Interviewer: The target is a CBS domain-containing protein from Pseudomonadota, possibly just one domain of it.

Target sequence: MIRDHFLPLPLTRLNSGARLYSPKQEKPAQVTLESPALDVMTDLKQSPALTIEPDASIEAANAKMIRHGVRLLFVHDASDRLLGLITATDILGEKVLQAMQARGVSRQDVQVHEIMTPRAHLEAIDFEDLRGPKVGHVLSTLKQAGRQHALVVEVRPLTFQERLSMSSQEQFVHTVRGLFSTSQIARQLGLSLHSPDLATTFAEVEAMFIH

Starting minibinder: SKEKKRRIIERFLKRFAQLVQLREFFPPGDDAGKTAEEREAARIVAEILARYARLARELERRD

Backbone model:
């Protein structure tokens, strides 16, 4: 009597090709240039930003990027303040050589803060401006700016209590809400030679030439 | 059917036009500052475009 409410589920054996799901292998949504811009934004409310300390080595930053399958880390201090960002391109770029020369140190001793893009140099798109734009507008923005990444910020006024409790004269709080990446957008555009959609298109047209 | 052939050609030409637009964002060539993913996307766009152009020329010859 008691056990009939909890009947066991059917079990099956795994085949020899069984694989594990990897969270880093999530399939991005397919888009076109006419798709909403928000479809290609990495939403930091959904996927927490990957971070690194400013005093970490560039080797540690590179290893973290590889381990997590990302090309960008946010640089935070111990108080969770955004200090900047560092990319895989930065680690491979001439800033590393310049830092080595400036301090007379080897590559192993170069720190993230020495080659990162500092917060004061970061540009962002206001999240409220993204309701109408499309993927093509984001790509045009990145191309015109000559950048591979763009931040998205939410901007709100400080509350009265926040203004009283803060030492800053700032009237607004900026919260990094998201990120656009040329590389991520290319992946979501489905640019692959092995796309089933392309194969179907070619086969259909080629069949029209038979006889 | 004649209507089915027309739909296939329309799909083909629409995708060709989309690839032409994408070339502006992923142009060919080895530009300094591009990521490996951007270079790969440019290579793929150029290769797929060449395949589309070949088939488009063949469609015109049979017209």
């Amino acid at each position: 009597m008691i056990r009939d409410h909890f009947l066991p589920l059917p079990l099956t054996r795994l085949n020899s090709g069984a694989r594990l799901y990897s969270p880093k292998q999530e399939k991005p949504a397919q888009v076109t240039l006419e798709s909403p811009a928000l479809d290609v934004m990495t939403d930091l409310k959904q996927s927490p930003a990957l971070t690194i300390e400013p005093d970490a080595s560039i080797e540690a930053a590179n290893a973290k990027m590889i381990r997590h399958g990302v090309r960008l880390l946010f640089v935070h201090d111990a108080s969770d303040r955004l200090l900047g960002l560092i990319t895989a391109t930065d680690i491979l770029g001439e800033k590393v050589l310049q830092a080595m020369q400036a301090r007379g140190v080897s590559r192993q001793d170069v720190q993230v803060h020495e080659i990162m893009t500092p917060r004061a140099h970061l540009e962002a798109i206001d999240f409220e401006d993204l309701r109408g734009p499309k993927v093509g507008h984001v790509l045009s923005t990145l191309k015109q700016a000559g950048r591979q990444h763009a931040l998205v910020v939410e901007v709100r006024p400080l509350t009265f209590q926040e203004r009283l409790s803060m030492s800053s004269q700032e009237q607004f709080v900026h919260t990094v809400r998201g990120l656009f990446s040329t590389s991520q957008i290319a992946r979501q555009l489905g640019l692959s030679l092995h796309s089933p959609d392309l194969a179907t298109t070619f086969a259909e047209v080629e069949a029209m030439f038979i006889h | 059917s004649k209507e089915k052939k027309r739909r296939i050609i329309e799909r083909f030409l629409k995708r060709f036009a989309q690839l032409v637009q994408l070339r502006e964002f992923f142009p060919p060539g080895d530009d300094a500052g591009k990521t490996a993913e951007e270079r790969e996307a440019a290579r793929i766009v150029a290769e797929i475009l060449a395949r589309y152009a070949r088939l488009a020329r063949e469609l015109e010859r049979r017209d």

Designer: Every structure here is computed, and every change in binding reflects a model's judgment of the interface rather than a measurement.

Interviewer: The first trial makes K5→A and F25→Y in the binder's first helix. What happens?

Designer: The pair scores level with the starting design, which remains the parent. Alanine nearly gives up K5's contact with target M208. Tyrosine loses target L33 but still lies against L139, S140 and K143, so keeping an aromatic ring may be enough.

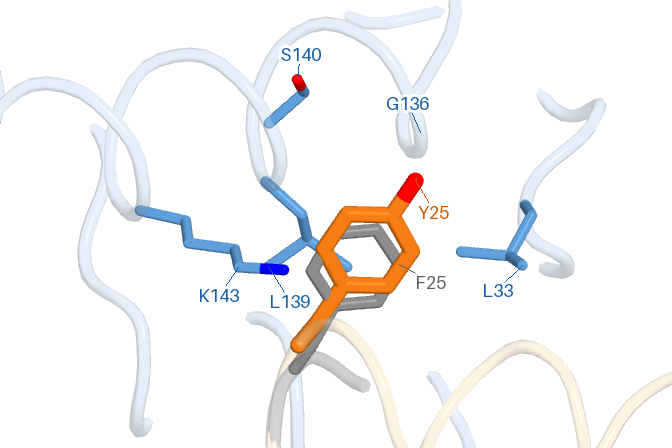
F25→Y beside target L33, L139, S140 and K143, with the old side chain gray, the new one orange and target residues blue. These views use one predicted model apiece and draw its polar contacts as dashes; the discussion ignores those that don't recur across predictions.

Interviewer: What about Q18→E with I48→L?

Designer: That scores far above the parent and replaces it. In the first helix, Q18 has no consistent partner, while glutamate just reaches target L33. In the second, leucine meets target L193 and L198, as isoleucine does. These small differences don't explain the gain, and neither edit can be credited alone.

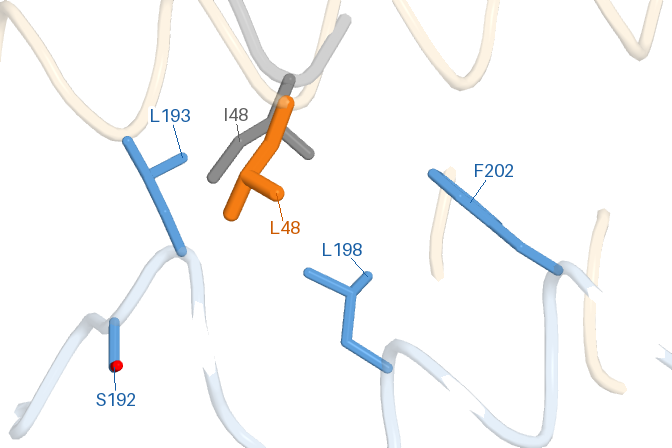
I48→L with target L193 and L198.

Interviewer: And A41→I, in the second helix?

Designer: It is expected to be a much stronger binder, and is carried forward. Alanine only skims target A186 and L191, whereas isoleucine rests against A186, plausibly filling a hydrophobic gap. Binder R15 now hydrogen-bonds to the backbone of target L189 and G190, and binder E18 settles against target T32. Binder E24 loses its salt bridge to target K143, and binder F26 leaves A186 and L189.

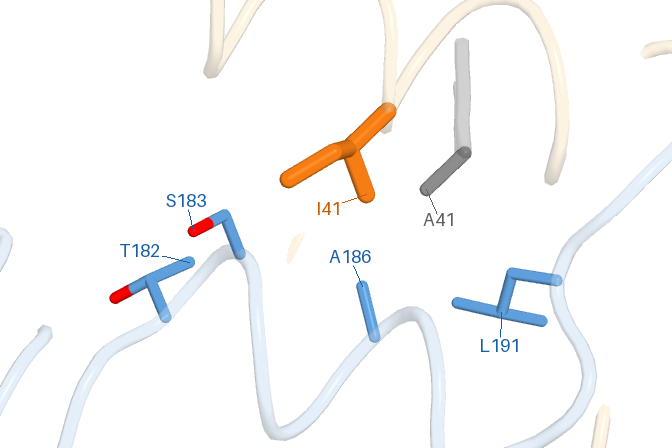
A41→I with target A186 and L191.

Interviewer: How do E37→D and L55→A fare in that same helix?

Designer: They are predicted to be tolerated, with no gain, so the parent stays. Aspartate keeps the salt bridge to target R71 and the hydrogen bond to S183. Alanine gives up most of leucine's contact with target F202, V205, E206 and F209, so that bulk seems dispensable in this combination.

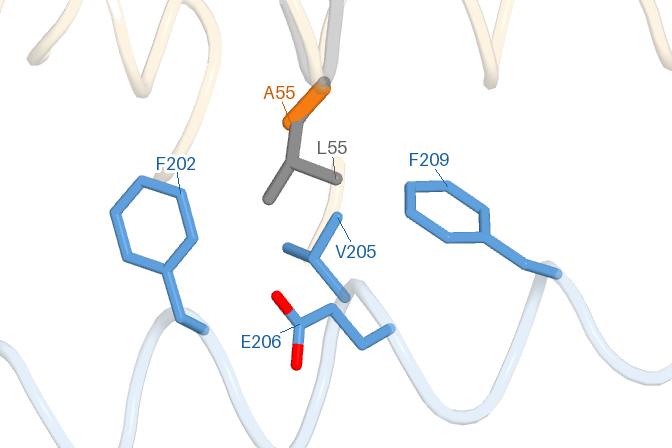
L55→A with target F202, V205, E206 and F209.

Interviewer: What does I41→P do?

Designer: It scores below the parent. Proline still meets target A186, but binder E38 trades its hydrogen bond with target Q148 for one with T89, and binder L48 loses target L191. Proline lacks a backbone amide hydrogen and may distort the helix, unsettling its neighbors.

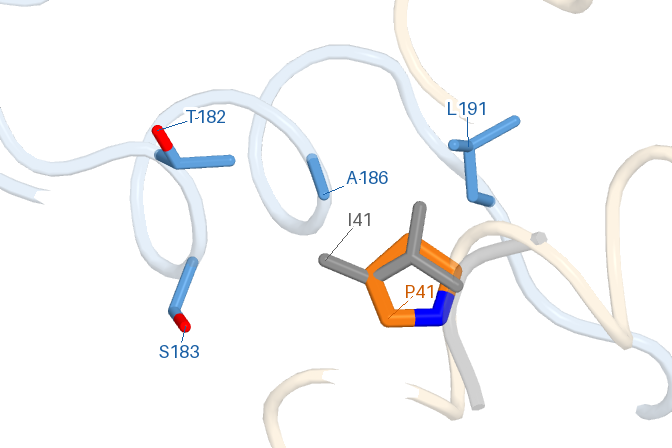
I41→P with target A186 and L191.

Interviewer: And reversing a charge in the first helix, with E24→R?

Designer: The variant scores about the same and is not kept. Both residues make a backbone hydrogen bond with target K143. The salt bridge is already absent in the parent, which may be why the charge matters little.

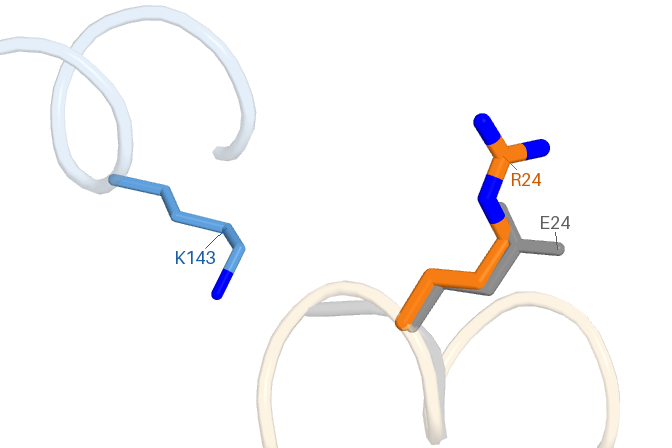
E24→R with target K143.

Interviewer: What comes of E18→Q with L59→F?

Designer: A weaker binder is expected. Glutamine loses glutamate's contact with target T32 and L33, including a hydrogen bond to the L33 backbone. Late in the second helix, phenylalanine keeps target F209 but loses V205. The binder shifts, and its R15 swaps target L189 and G190 for D197 and L198. Either edit could be responsible.

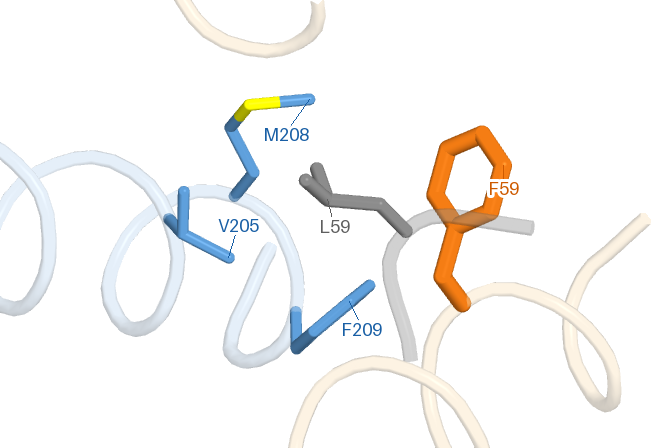
L59→F with target V205, M208 and F209.

Interviewer: Suppose the first helix takes F12→H and F25→H.

Designer: That is predicted to be severely damaging. H12 still meets target V205, and H25 keeps L139 and S140 but loses L33. The tolerated tyrosine also loses L33, so a likelier explanation is that smaller, more polar rings suit these hydrophobic patches poorly, at one position or both.

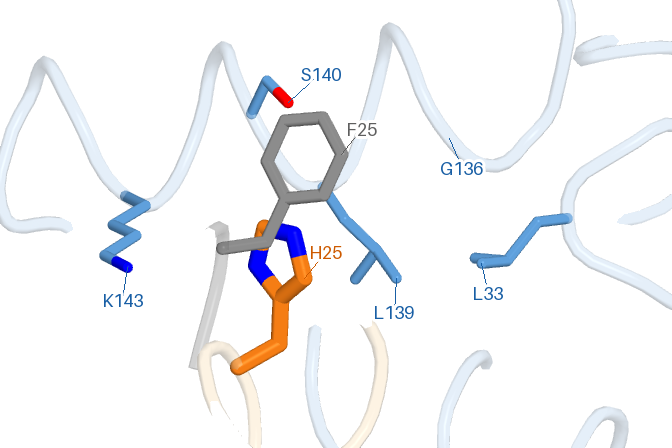
F25→H with target L33, L139 and S140.

Interviewer: How about E18→A and R62→K?

Designer: Together they score below the parent. Alanine cannot make the side-chain hydrogen bond to target L33 and hardly reaches it. At the end of the second helix, lysine loses arginine's bond to the backbone of target F209. The binder repositions, and its E37 loses the salt bridge to target R71. Polar anchoring may suffer at either site.

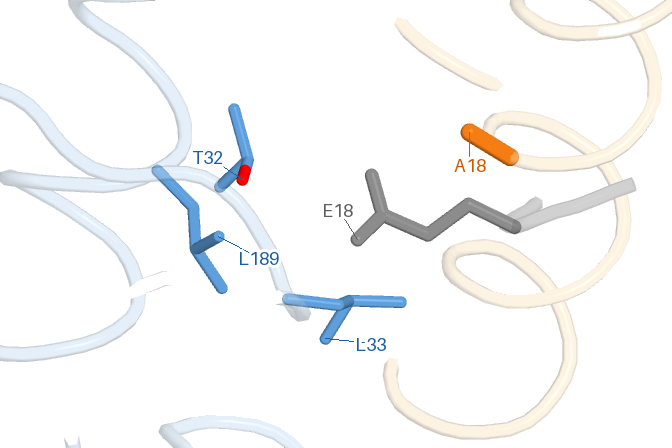
E18→A with target T32 and L33.

Interviewer: What is the outcome of L48→G?

Designer: It scores far below the parent. Leucine sits among target L191, L193 and L198, and glycine holds none of them. Binder E47 also loses target L193, and binder L59 loses target V205. Removing the side chain probably leaves a hydrophobic cavity, and glycine may loosen the helix too.

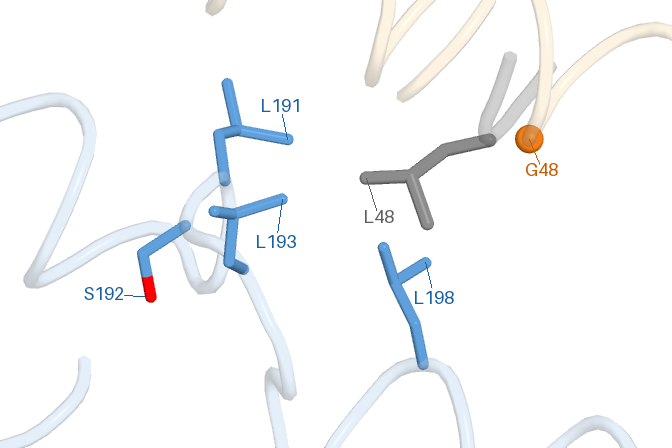
L48→G with target L191, L193 and L198.

Interviewer: And L22→Y together with E38→S?

Designer: The variant is expected to be a much weaker binder. Tyrosine, in the first helix, reaches beyond target L33 to L189 and L193, while serine, in the second, loses the hydrogen bond to target Q148. The binder moves, and its R15 and E18 lose contacts. Crowding by the ring or the missing bond could explain it.

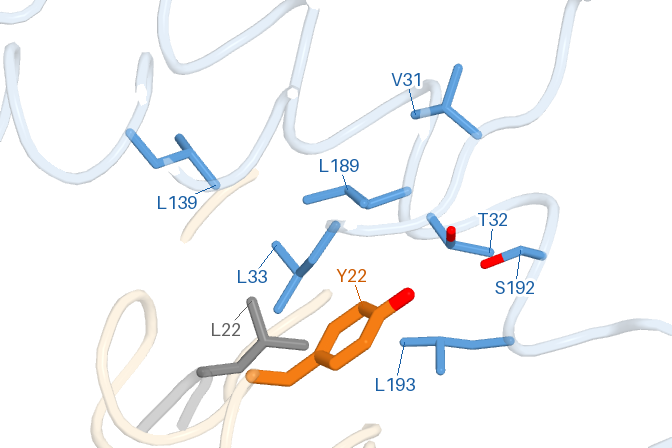
L22→Y with target L33, L189 and L193.

Interviewer: What follows from I8→K and E18→H?

Designer: They are predicted to be damaging. Lysine, early in the first helix, still meets target E204 and M208, and histidine keeps T32 and L33, hydrogen bond included. Those contacts don't explain the drop, though the binder shifts, its R15 moving to target L198 and T201 and its F26 leaving target T182.

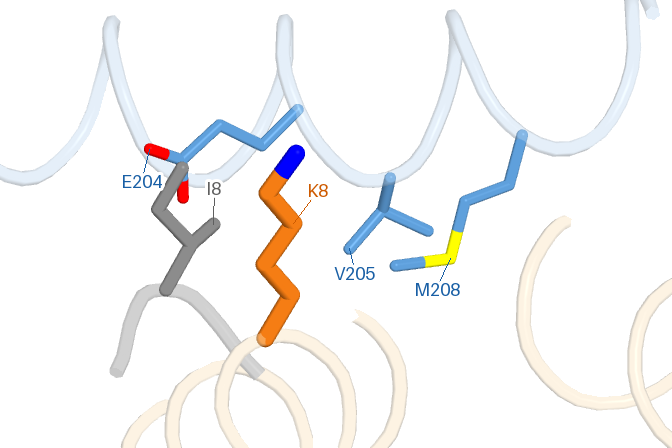
I8→K with target E204, V205 and M208.

Interviewer: And I8→T with E18→N, at the same positions?

Designer: This pair scores far below the parent. Threonine retains target E204 and M208, but asparagine has no lasting partner and may be too short to reach L33. Binder R15 and E38 also lose their hydrogen bonds to the target. Threonine's smaller hydrophobic surface could contribute as well.

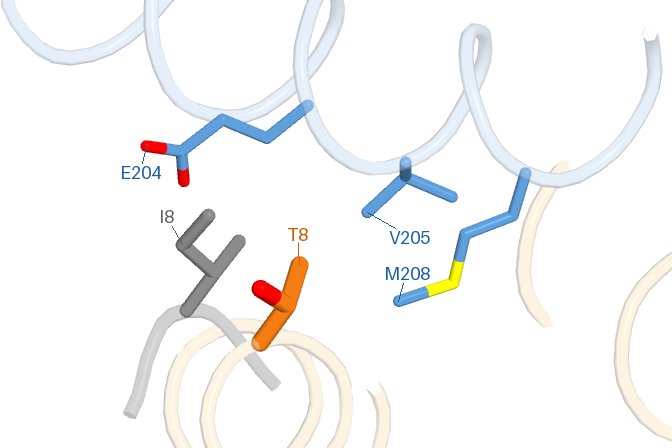
I8→T with target E204, V205 and M208.

Interviewer: What about T35→L, in the loop between the helices, with E38→N?

Designer: The prediction is for a much weaker binder. Leucine makes fuller contact than threonine, resting on target T89 and S183, but asparagine loses the hydrogen bond to Q148. Binder R15 also lets go of the target backbone. As with serine, a shorter residue at 38 may be costly, though neither edit appears alone.

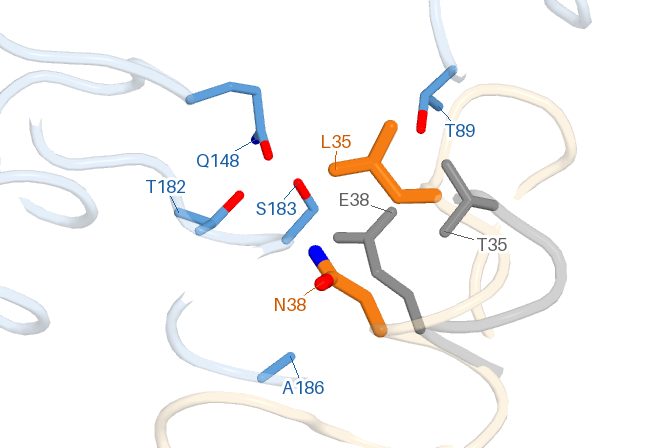
T35→L and E38→N with target T89, Q148 and S183, the old binder laid onto the new pose.

Interviewer: How does R11→H with F25→D turn out?

Designer: It is predicted to be highly damaging. In the first helix, histidine gives up the salt bridge to target E204 and lies against T201. Aspartate keeps only target L139, putting a charge where a hydrophobic ring sits in the parent. The binder's placement changes, and both edits are plausible causes.

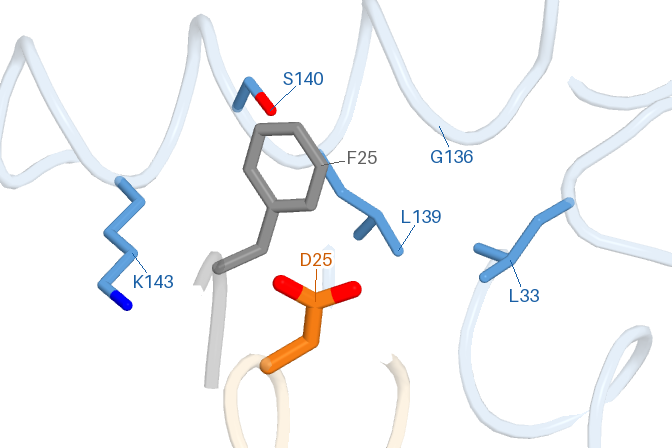
F25→D with target L33, L139 and S140.

Interviewer: And Y52→F, in the second helix?

Designer: It scores below the parent. Both rings lie against target L198 and F202, so the local contacts don't reveal why the hydroxyl matters. The binder does shift, with its R15 leaving target L189 and G190 for D197, and its E18 losing target T32.

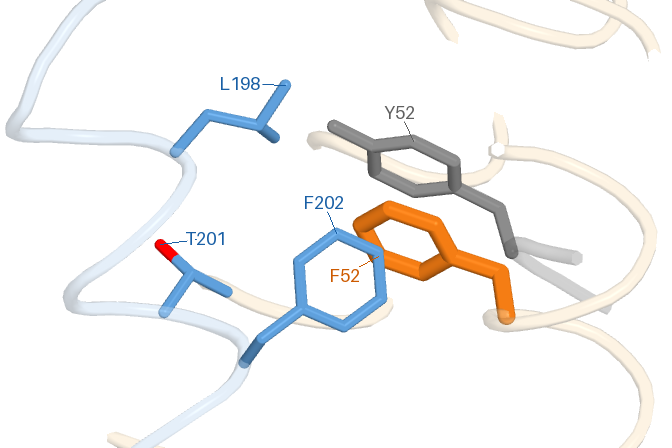
Y52→F with target L198 and F202.

Interviewer: What does L48→W give?

Designer: Tryptophan is predicted to be tolerated, but doesn't displace the parent. It trades target L191 and L193 for A199 and F202, keeping L198. The binder shifts and its R15 loses the backbone bonds here too, so they don't seem essential. Alongside glycine, this suggests that position 48 needs hydrophobic bulk but accepts different shapes.

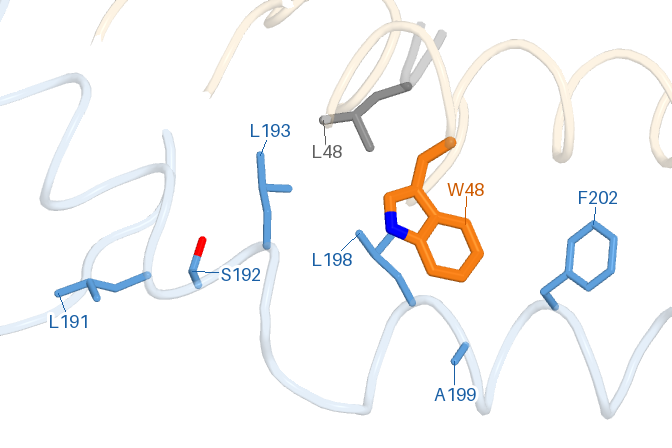
L48→W with target L191, L193, L198, A199 and F202.

Interviewer: And E18→Q with I41→A?

Designer: That scores far below the parent. Glutamine again loses target T32 and L33, and alanine only grazes A186 and L191. Binder R15 loses its backbone bonds, and binder E37 its salt bridge to target R71. This fits the gain from A41→I alone, though glutamine may add to the loss.

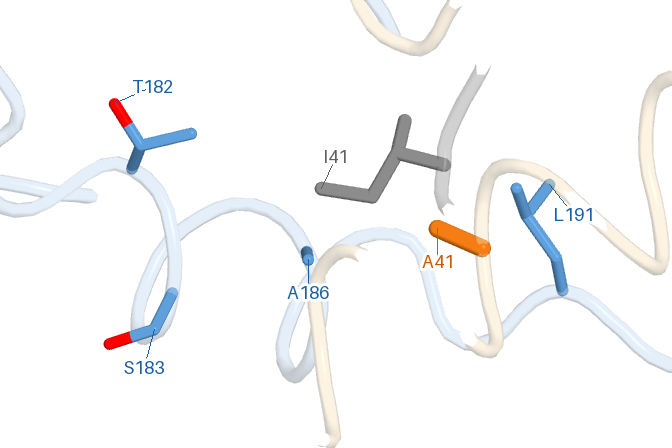
I41→A with target A186 and L191.

Interviewer: Which design is best overall?

Designer: The one carrying Q18→E, A41→I and I48→L. It scores far above the start, with a confidently predicted interface.

Its sequence is: SKEKKRRIIERFLKRFAELVQLREFFPPGDDAGKTAEEREIARIVAELLARYARLARELERRD

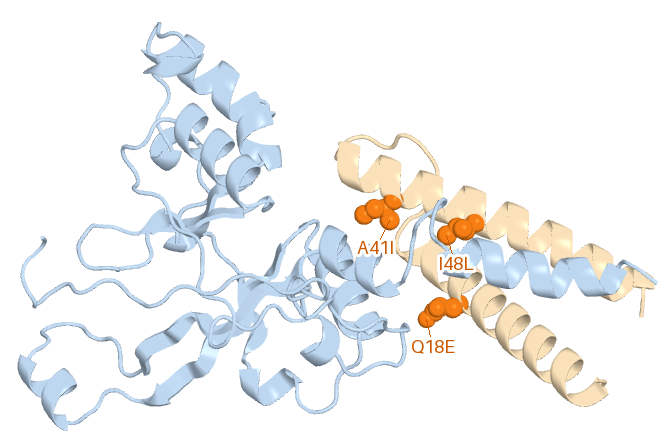
The final complex, with the target pale blue, the binder pale orange and side chains that differ from the start as orange spheres.

Interviewer: So what does this target want from a binder?

Designer: The predictions favor a hydrophobic center. The clearest cases are isoleucine at binder position 41 against target A186, a large nonpolar residue at 48 near target L198, and tyrosine over phenylalanine at 52.

Paired edits give less certain support to phenylalanine at 12 against target V205, and phenylalanine or tyrosine at 25 against target L139. They also favor polar partners around that center: binder E18 for the target's L33 backbone, binder E38 for target Q148, and perhaps binder R11 for target E204 and binder R62 for the target's F209 backbone. Binder positions 5, 24 and 55 appear more forgiving, and 37 accepts either acidic residue.

The predictions argue against alanine or proline at 41 and glycine at 48, and more tentatively against histidine or aspartate at 25 and shorter side chains at 18 and 38.